Scientist: How does a small protein grip a site that mixes exposed backbone, greasy side chains and scattered charges? That is the problem on Hypoxic response protein 1 from Planctomycetota, and our starting point is a 70-residue minibinder.

The target sequence is MSLVRDVLAGKGRNVATVPLGANALDAVQVMHDRRIGAVVVMDGEEIAGIFTERDVMNRIVFEGRDAADTPIRDVMTDKVAFVVPHTSLETCRTIMTRHKLRHLPVIEAGKLVGIISAGDILARELKDSEETIRYLHEYMHGGV

The starting binder is EKFIPIIDVDDDDEEKAAKALRRKLKELRKAGVEPGDIVVFMRPSRKNKAWRAALNLYDRFIEAMEEERQ

Backbone model:
Amino acid sequence: MSLVRDVLAGKGRNVATVPLGANALDAVQVMHDRRIGAVVVMDGEEIAGIFTERDVMNRIVFEGRDAADTPIRDVMTDKVAFVVPHTSLETCRTIMTRHKLRHLPVIEAGKLVGIISAGDILARELKDSEETIRYLHEYMHGGV
Amino acid sequence: EKFIPIIDVDDDDEEKAAKALRRKLKELRKAGVEPGDIVVFMRPSRKNKAWRAALNLYDRFIEAMEEERQ
Repeated sequence: MSLVRDVLAGKGRNVATVPLGANALDAVQVMHDRRIGAVVVMDGEEIAGIFTERDVMNRIVFEGRDAADTPIRDVMTDKVAFVVPHTSLETCRTIMTRHKLRHLPVIEAGKLVGIISAGDILARELKDSEETIRYLHEYMHGGV
Repeated sequence: EKFIPIIDVDDDDEEKAAKALRRKLKELRKAGVEPGDIVVFMRPSRKNKAWRAALNLYDRFIEAMEEERQ
């Protein structure tokens, strides 16, 4: 059974963040430059919230706001689900589906150590399936 | 369907929130819930440190349960 820590080992533990004093364009710039769907909003060393591509669509584009003039605190998601390195990917999938989330911050010893996306889970599950298919192909190599 | 207990931490008082979380985690441990199956929802804020205290206690429960299984 794959765990959150197995995914973080593969993708790294570098977490993209912006300060609470940032505007939404600053966050979008980070998301664009790093090719990621979410950033964590920090108030000093404290997590203040998460800002996602869904927030961009729903709270900036749909609302007709100028991202450069919009404080991130006004448009971030401020009720956050946290998981830990020992959390199973099955649990992550279930929570993401049940609560319509695509990103889960990972906390270890009270500190932010990573973020898991729905895409990260899919990539890991696809890799696991490819390894199973390759094993079955190698097992059957002596046939026909 | 997999049962995933959710602990919703809304209390601004860090000590009160930590006490509530500890009580809930003990209940789930007695019920045989794996520590990795528990998810915590909270509203982090500048005045609210309950999320950090809650997750530190959760980490301690994970360590304690793993030691018992050995």

Colleague: The binder's second strand pairs with the target's backbone at Val80 and Phe82. Its N-terminal stretch lies against the target helix bearing Thr91 and Ile95, and its second helix reaches the loops around His86 and Ala109. Every structure and outcome here comes from structure prediction, with no measurement of binding.

Scientist: What does D59S do, in the binder's second helix?

Colleague: It is predicted to be strongly beneficial, and becomes the current lead. Asp59 rested against the target's Ala109 and hydrogen-bonded to its backbone. Ser59 keeps that bond, adds one to the Gly110 backbone and packs against Ile107 and Glu108. A small, uncharged hydroxyl probably lets the helix settle closer to this loop.

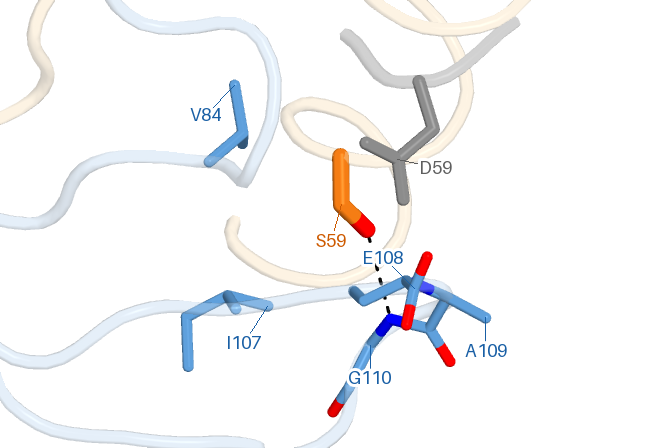
D59S beside target Ile107 to Gly110, with the old side chain gray, the new one orange and target residues blue. Dashes in these pictures mark polar contacts in a single prediction; a bond that most other predictions lack is treated as absent in the text.

Scientist: And S59N at the same spot?

Colleague: That is predicted to be severely deleterious. No reliable pose emerges, so there are no contacts to compare with serine's. The amide may be too bulky, although the similarly sized aspartate did yield a pose, so size is unlikely to be the whole story.

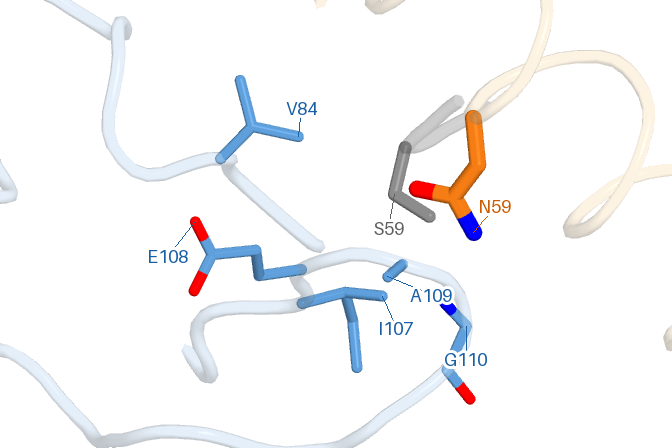
S59N with target Val84 and Ile107 to Gly110.

Scientist: What about I4H, in the binder's N-terminal loop?

Colleague: The prediction is deleterious. Ile4 covers the target's Thr91, Thr94 and Ile95. Histidine stays on the threonines and hydrogen-bonds to Thr91 but leaves Ile95, while binder Lys2 loses its salt bridge to target Glu90. The new polar bond apparently cannot repay those losses.

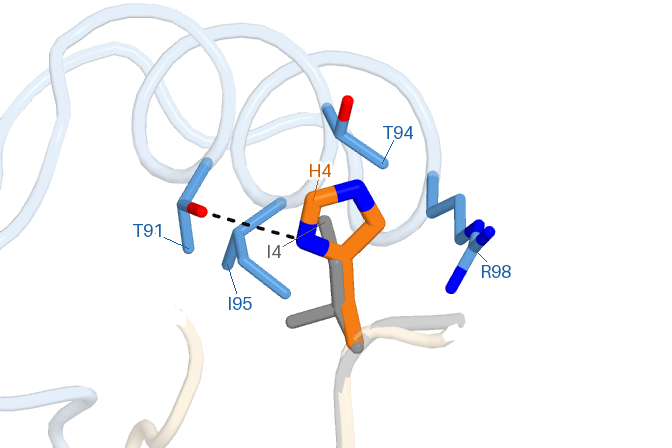
I4H against target Thr91, Thr94 and Ile95.

Scientist: How does R46K fare, in the loop after the second strand?

Colleague: It is predicted to be neutral, so the lead stands. Arg46 touches the target's Leu20 but sits near the like-charged Arg73, whereas lysine makes no lasting contact. Lost packing and eased repulsion may cancel, or both may matter little.

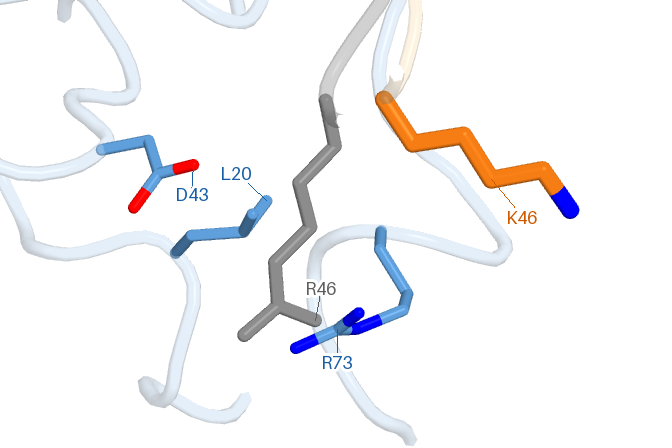
R46K near target Leu20, Asp43 and Arg73.

Scientist: And P44L, in that same loop?

Colleague: This mutation is predicted to be beneficial and joins D59S in the current lead. In the previous lead, Pro44 touched only the target's Ala48. Leu44 also reaches Ile47, Val80 and Phe82, and forms a backbone hydrogen bond with Asp78. Proline has no backbone NH to donate, so replacing it may extend the strand pairing. This design alone cannot separate that from the added packing.

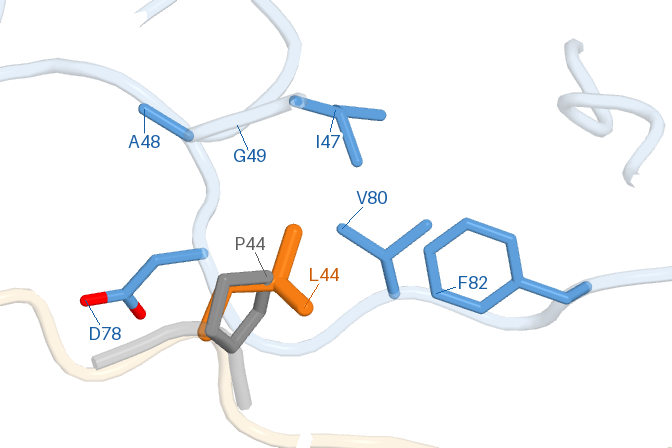
P44L among target Ile47, Ala48, Asp78, Val80 and Phe82.

Scientist: What happens with R52K, in the second helix?

Colleague: The predicted effect is neutral. Lysine preserves arginine's packing and salt bridge with the target's Glu46, so either positive side chain seems to serve. The lead keeps Arg52.

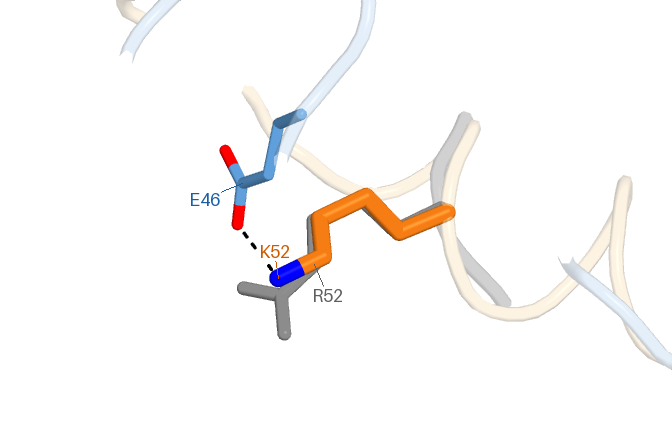
R52K beside target Glu46.

Scientist: Further along that helix, what does E66D do?

Colleague: It too is predicted to be neutral. Like Glu66, the shorter aspartate lies against the target's His86 and hydrogen-bonds to it, leaving the local chemistry much the same.

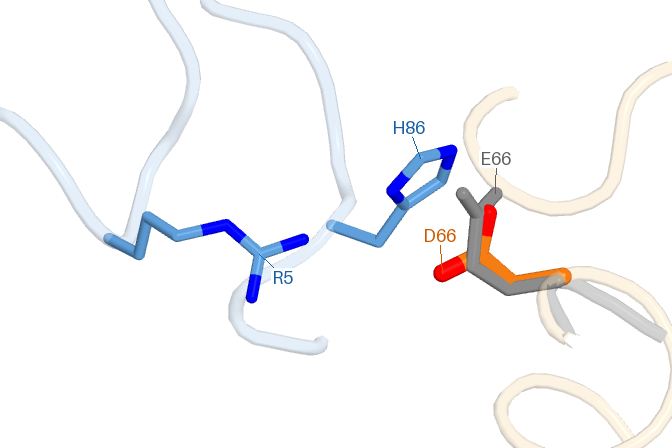
E66D with target Arg5 and His86.

Scientist: And E66A?

Colleague: Alanine is predicted to be beneficial, making D59S/P44L/E66A the current lead. It gives up the hydrogen bond to the target's His86 but still packs there. Elsewhere, binder Gly36 gains a backbone bond with target Ser88, and binder Ser59 regains a bond to Ala109 that had lapsed with P44L. Since shortening the acid changed little, removing it may be what lets the binder seat better.

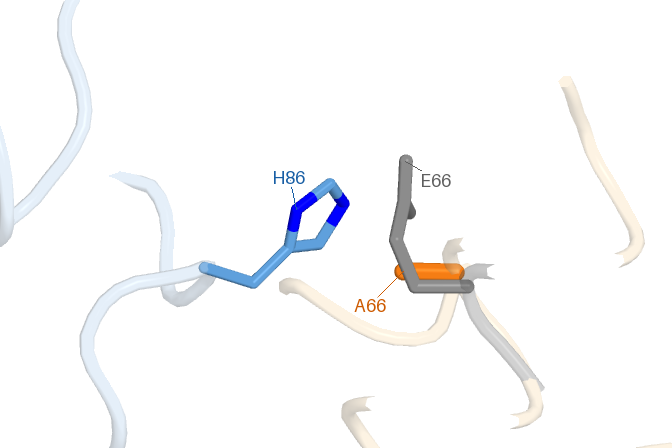
E66A next to target His86.

Scientist: Back at position 59, what comes of S59L?

Colleague: A strongly deleterious effect is predicted, and serine stays. Leucine touches the target's Ile107 but cannot reproduce serine's hydrogen bonds to Ala109 and Gly110. Distant contacts shift as well, with binder Ile4 leaving target Ile95 and binder Gly36 losing its bond to Ser88. Taken with aspartate and asparagine, this suggests a position that needs a very small polar group.

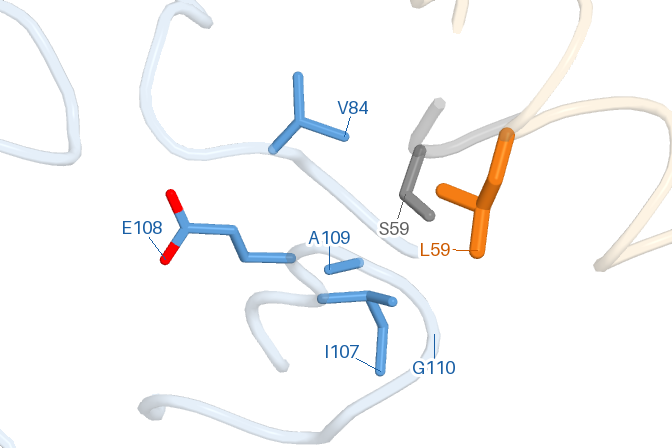
S59L facing target Val84 and Ile107 to Gly110.

Scientist: What about G36E, in the loop before the second strand?

Colleague: It is predicted to be neutral. The backbone at this position still bonds to the target's Ser88 and Thr91, and glutamate adds packing on Met1, His86, Thr87 and Ser88. Binder Ser59 loses its bond to Ala109, though, which may offset the gain. More contact does not automatically make a better design.

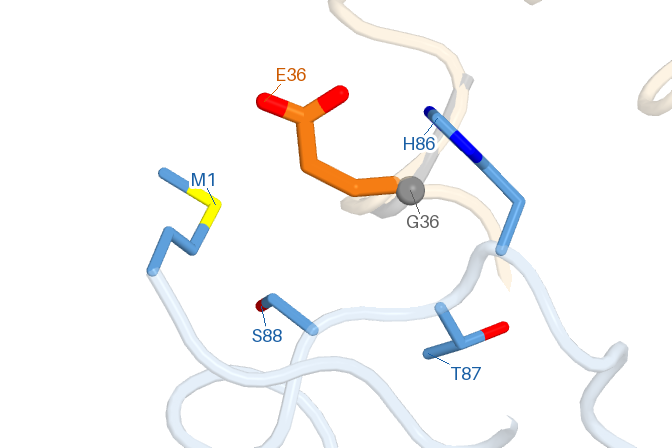
G36E alongside target Met1, His86, Thr87 and Ser88.

Scientist: How does E1Y do, at the binder's N-terminus?

Colleague: Neutral is the prediction. Glu1 forms a salt bridge with the target's Arg98, while tyrosine only grazes that residue. An ion pair at a mobile chain end may be worth little, because water competes for both charges.

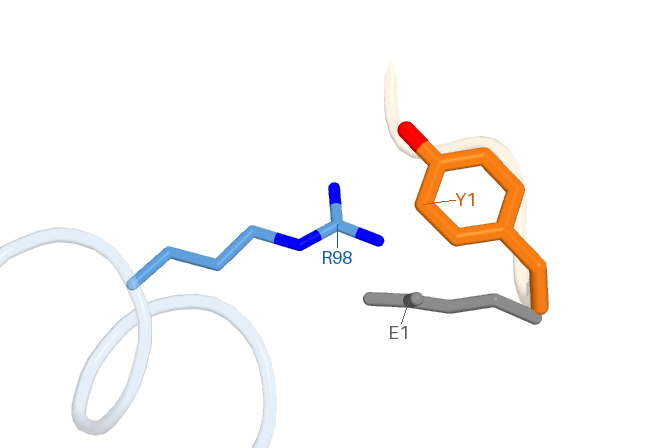
E1Y near target Arg98.

Scientist: And D37E, just ahead of the second strand?

Colleague: That change is predicted to be neutral as well. Asp37 hydrogen-bonds to the target's Thr91, and the longer glutamate hardly reaches it in this pose. That particular bond appears dispensable.

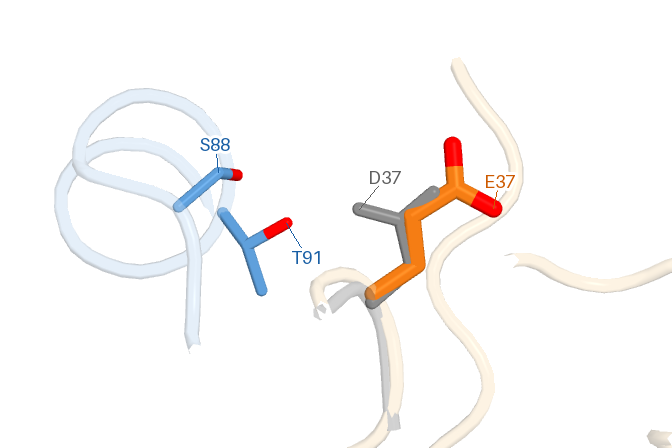
D37E near target Ser88 and Thr91.

Scientist: What is the effect of K2H, in the N-terminal loop?

Colleague: It comes out neutral in the prediction. Lys2 forms a salt bridge with the target's Glu90 and a backbone bond to Arg98. Histidine only brushes Glu90, and binder Glu1 loses its salt bridge too. This suggests that the harm from I4H owed more to the change at position 4 itself than to the lost Lys2 pairing.

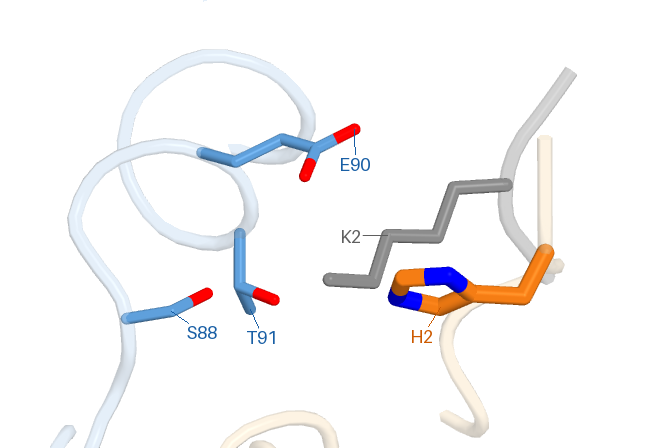
K2H with target Ser88, Glu90 and Thr91.

Scientist: Returning to position 46, what about R46L?

Colleague: Leucine is predicted to be neutral. It keeps arginine's contact with the target's Leu20 while dropping both the packing and the charge repulsion at Arg73. With arginine, lysine and leucine all comparable, this position probably contributes little.

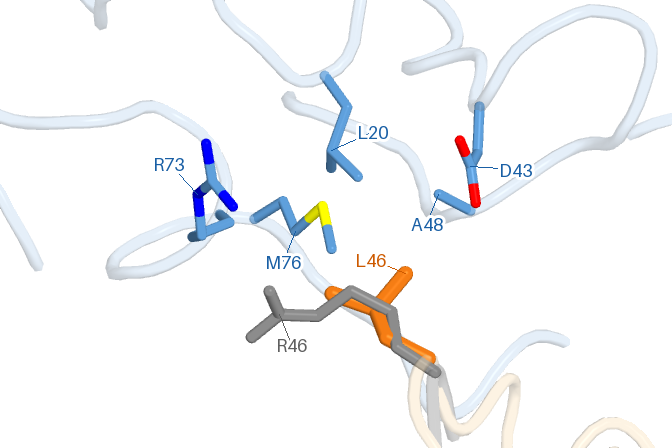
R46L near target Leu20, Asp43 and Arg73.

Scientist: And P35I, in the loop leading to the second strand?

Colleague: This design is predicted to be deleterious, so proline remains. Both side chains rest on the target's His86, but with isoleucine, neighboring Gly36 loses its backbone bond to target Ser88. Proline's rigid ring may hold the loop in the shape that bond requires.

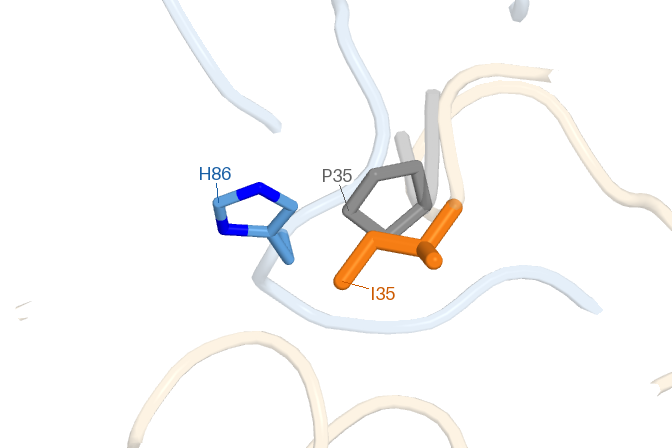
P35I against target His86.

Scientist: What does I6Q do, in the first strand?

Colleague: Its effect is predicted to be neutral. Glutamine retains isoleucine's packing on the target's Ile95 and His99 and adds hydrogen bonds to Arg98 and His99. Meanwhile, binder Glu1 loses its salt bridge and binder Phe41 leaves target Lys79. A polar residue seems acceptable here, perhaps because it still covers Ile95.

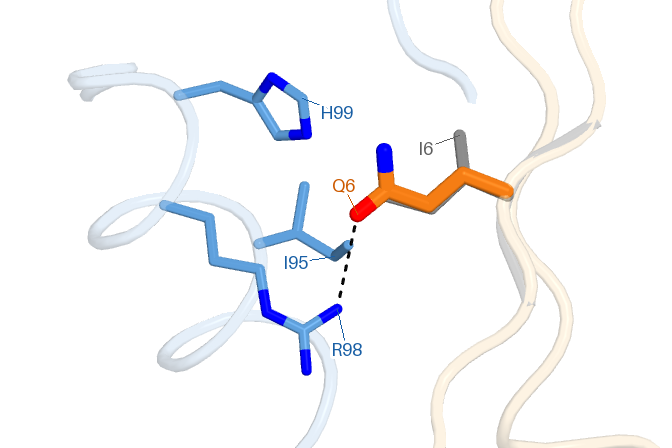
I6Q beside target Ile95, Arg98 and His99.

Scientist: How does L44Q compare with the lead?

Colleague: It is predicted to be neutral. Glutamine gives up leucine's packing on the target's Ile47, Ala48, Val80 and Phe82, lying against Asp78 instead, yet keeps the backbone bond to that residue. This points to the backbone bond as the likelier advantage over proline. The pose also shifts, however, and new contacts from binder Trp51 to target Gly49 and Val80 may compensate.

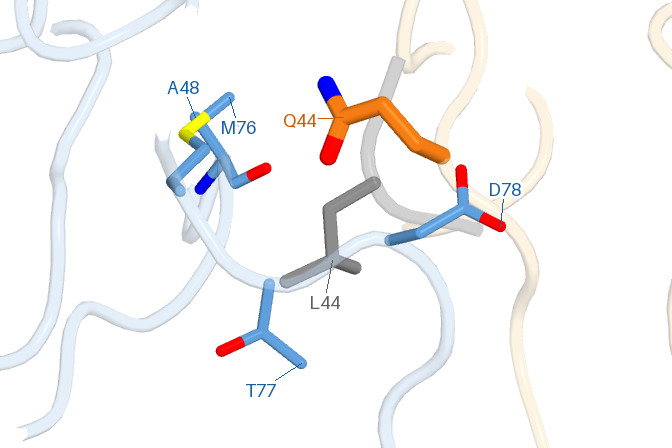
L44Q, with the old binder laid onto the new pose, near target Ala48, Met76, Thr77 and Asp78.

Scientist: And F41H, within the second strand?

Colleague: Again the mutation is predicted to be neutral. Phe41 lies across the target's Lys79, Ala81 and His99. Histidine keeps Lys79 and Ala81 and trades His99 for Val80, while binder Ile6 slips off target Ile95. A smaller, more polar ring seems adequate.

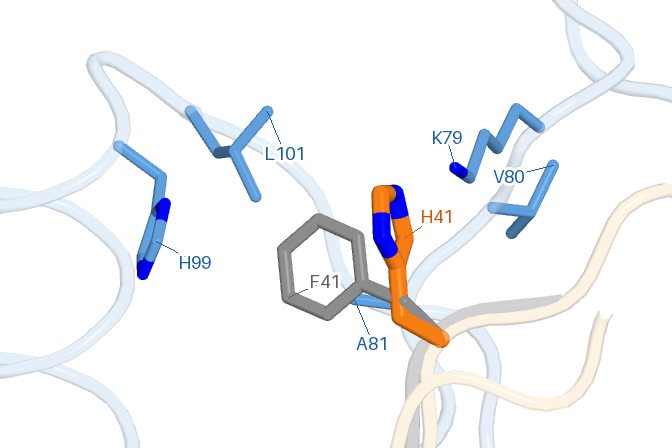
F41H among target Lys79, Val80, Ala81 and His99.

Scientist: Which design comes out best overall?

Colleague: It is D59S/P44L/E66A, predicted to be far better than the start, with a confidently modelled interface.

Its sequence is EKFIPIIDVDDDDEEKAAKALRRKLKELRKAGVEPGDIVVFMRLSRKNKAWRAALNLYSRFIEAMAEERQ

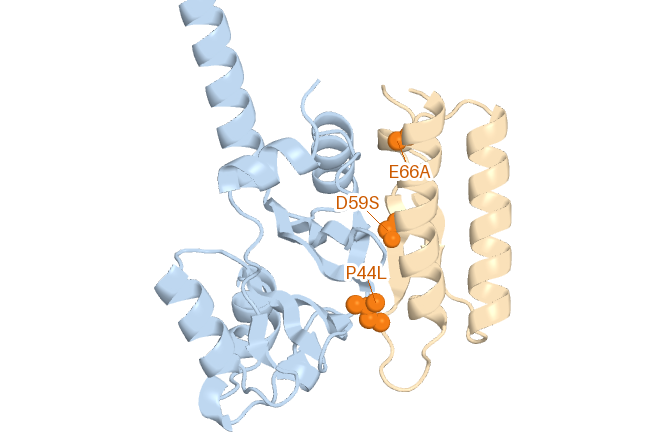
The final complex, with the target pale blue, the binder pale orange and the D59S/P44L/E66A side chains as orange spheres.

Scientist: So what does this target want from a binder?

Colleague: The predictions favor a close fit to its exposed backbone. Binder Val40 and Met42 pair with target Phe82 and Val80, although neither was varied. Position 44 does better with leucine or glutamine, which both bond to Asp78 through the backbone, than with proline. Position 59 is the most sensitive one tested, favoring a small serine against the target's Ala109 and Gly110.

Beside target His86, the predictions prefer alanine to an acid at binder position 66, and proline at 35, which may steady the neighboring backbone bond to Ser88. Position 4 favors hydrophobic isoleucine over the target's Thr91, Thr94 and Ile95. Positions 6 and 41 accept polar replacements that keep much of their packing, and the charged residues at 1, 2, 37, 46 and 52 tolerate the changes tried.

The choices to avoid, by these predictions, are larger side chains at 59, histidine at 4, isoleucine at 35, proline at 44 and a carboxylate at 66.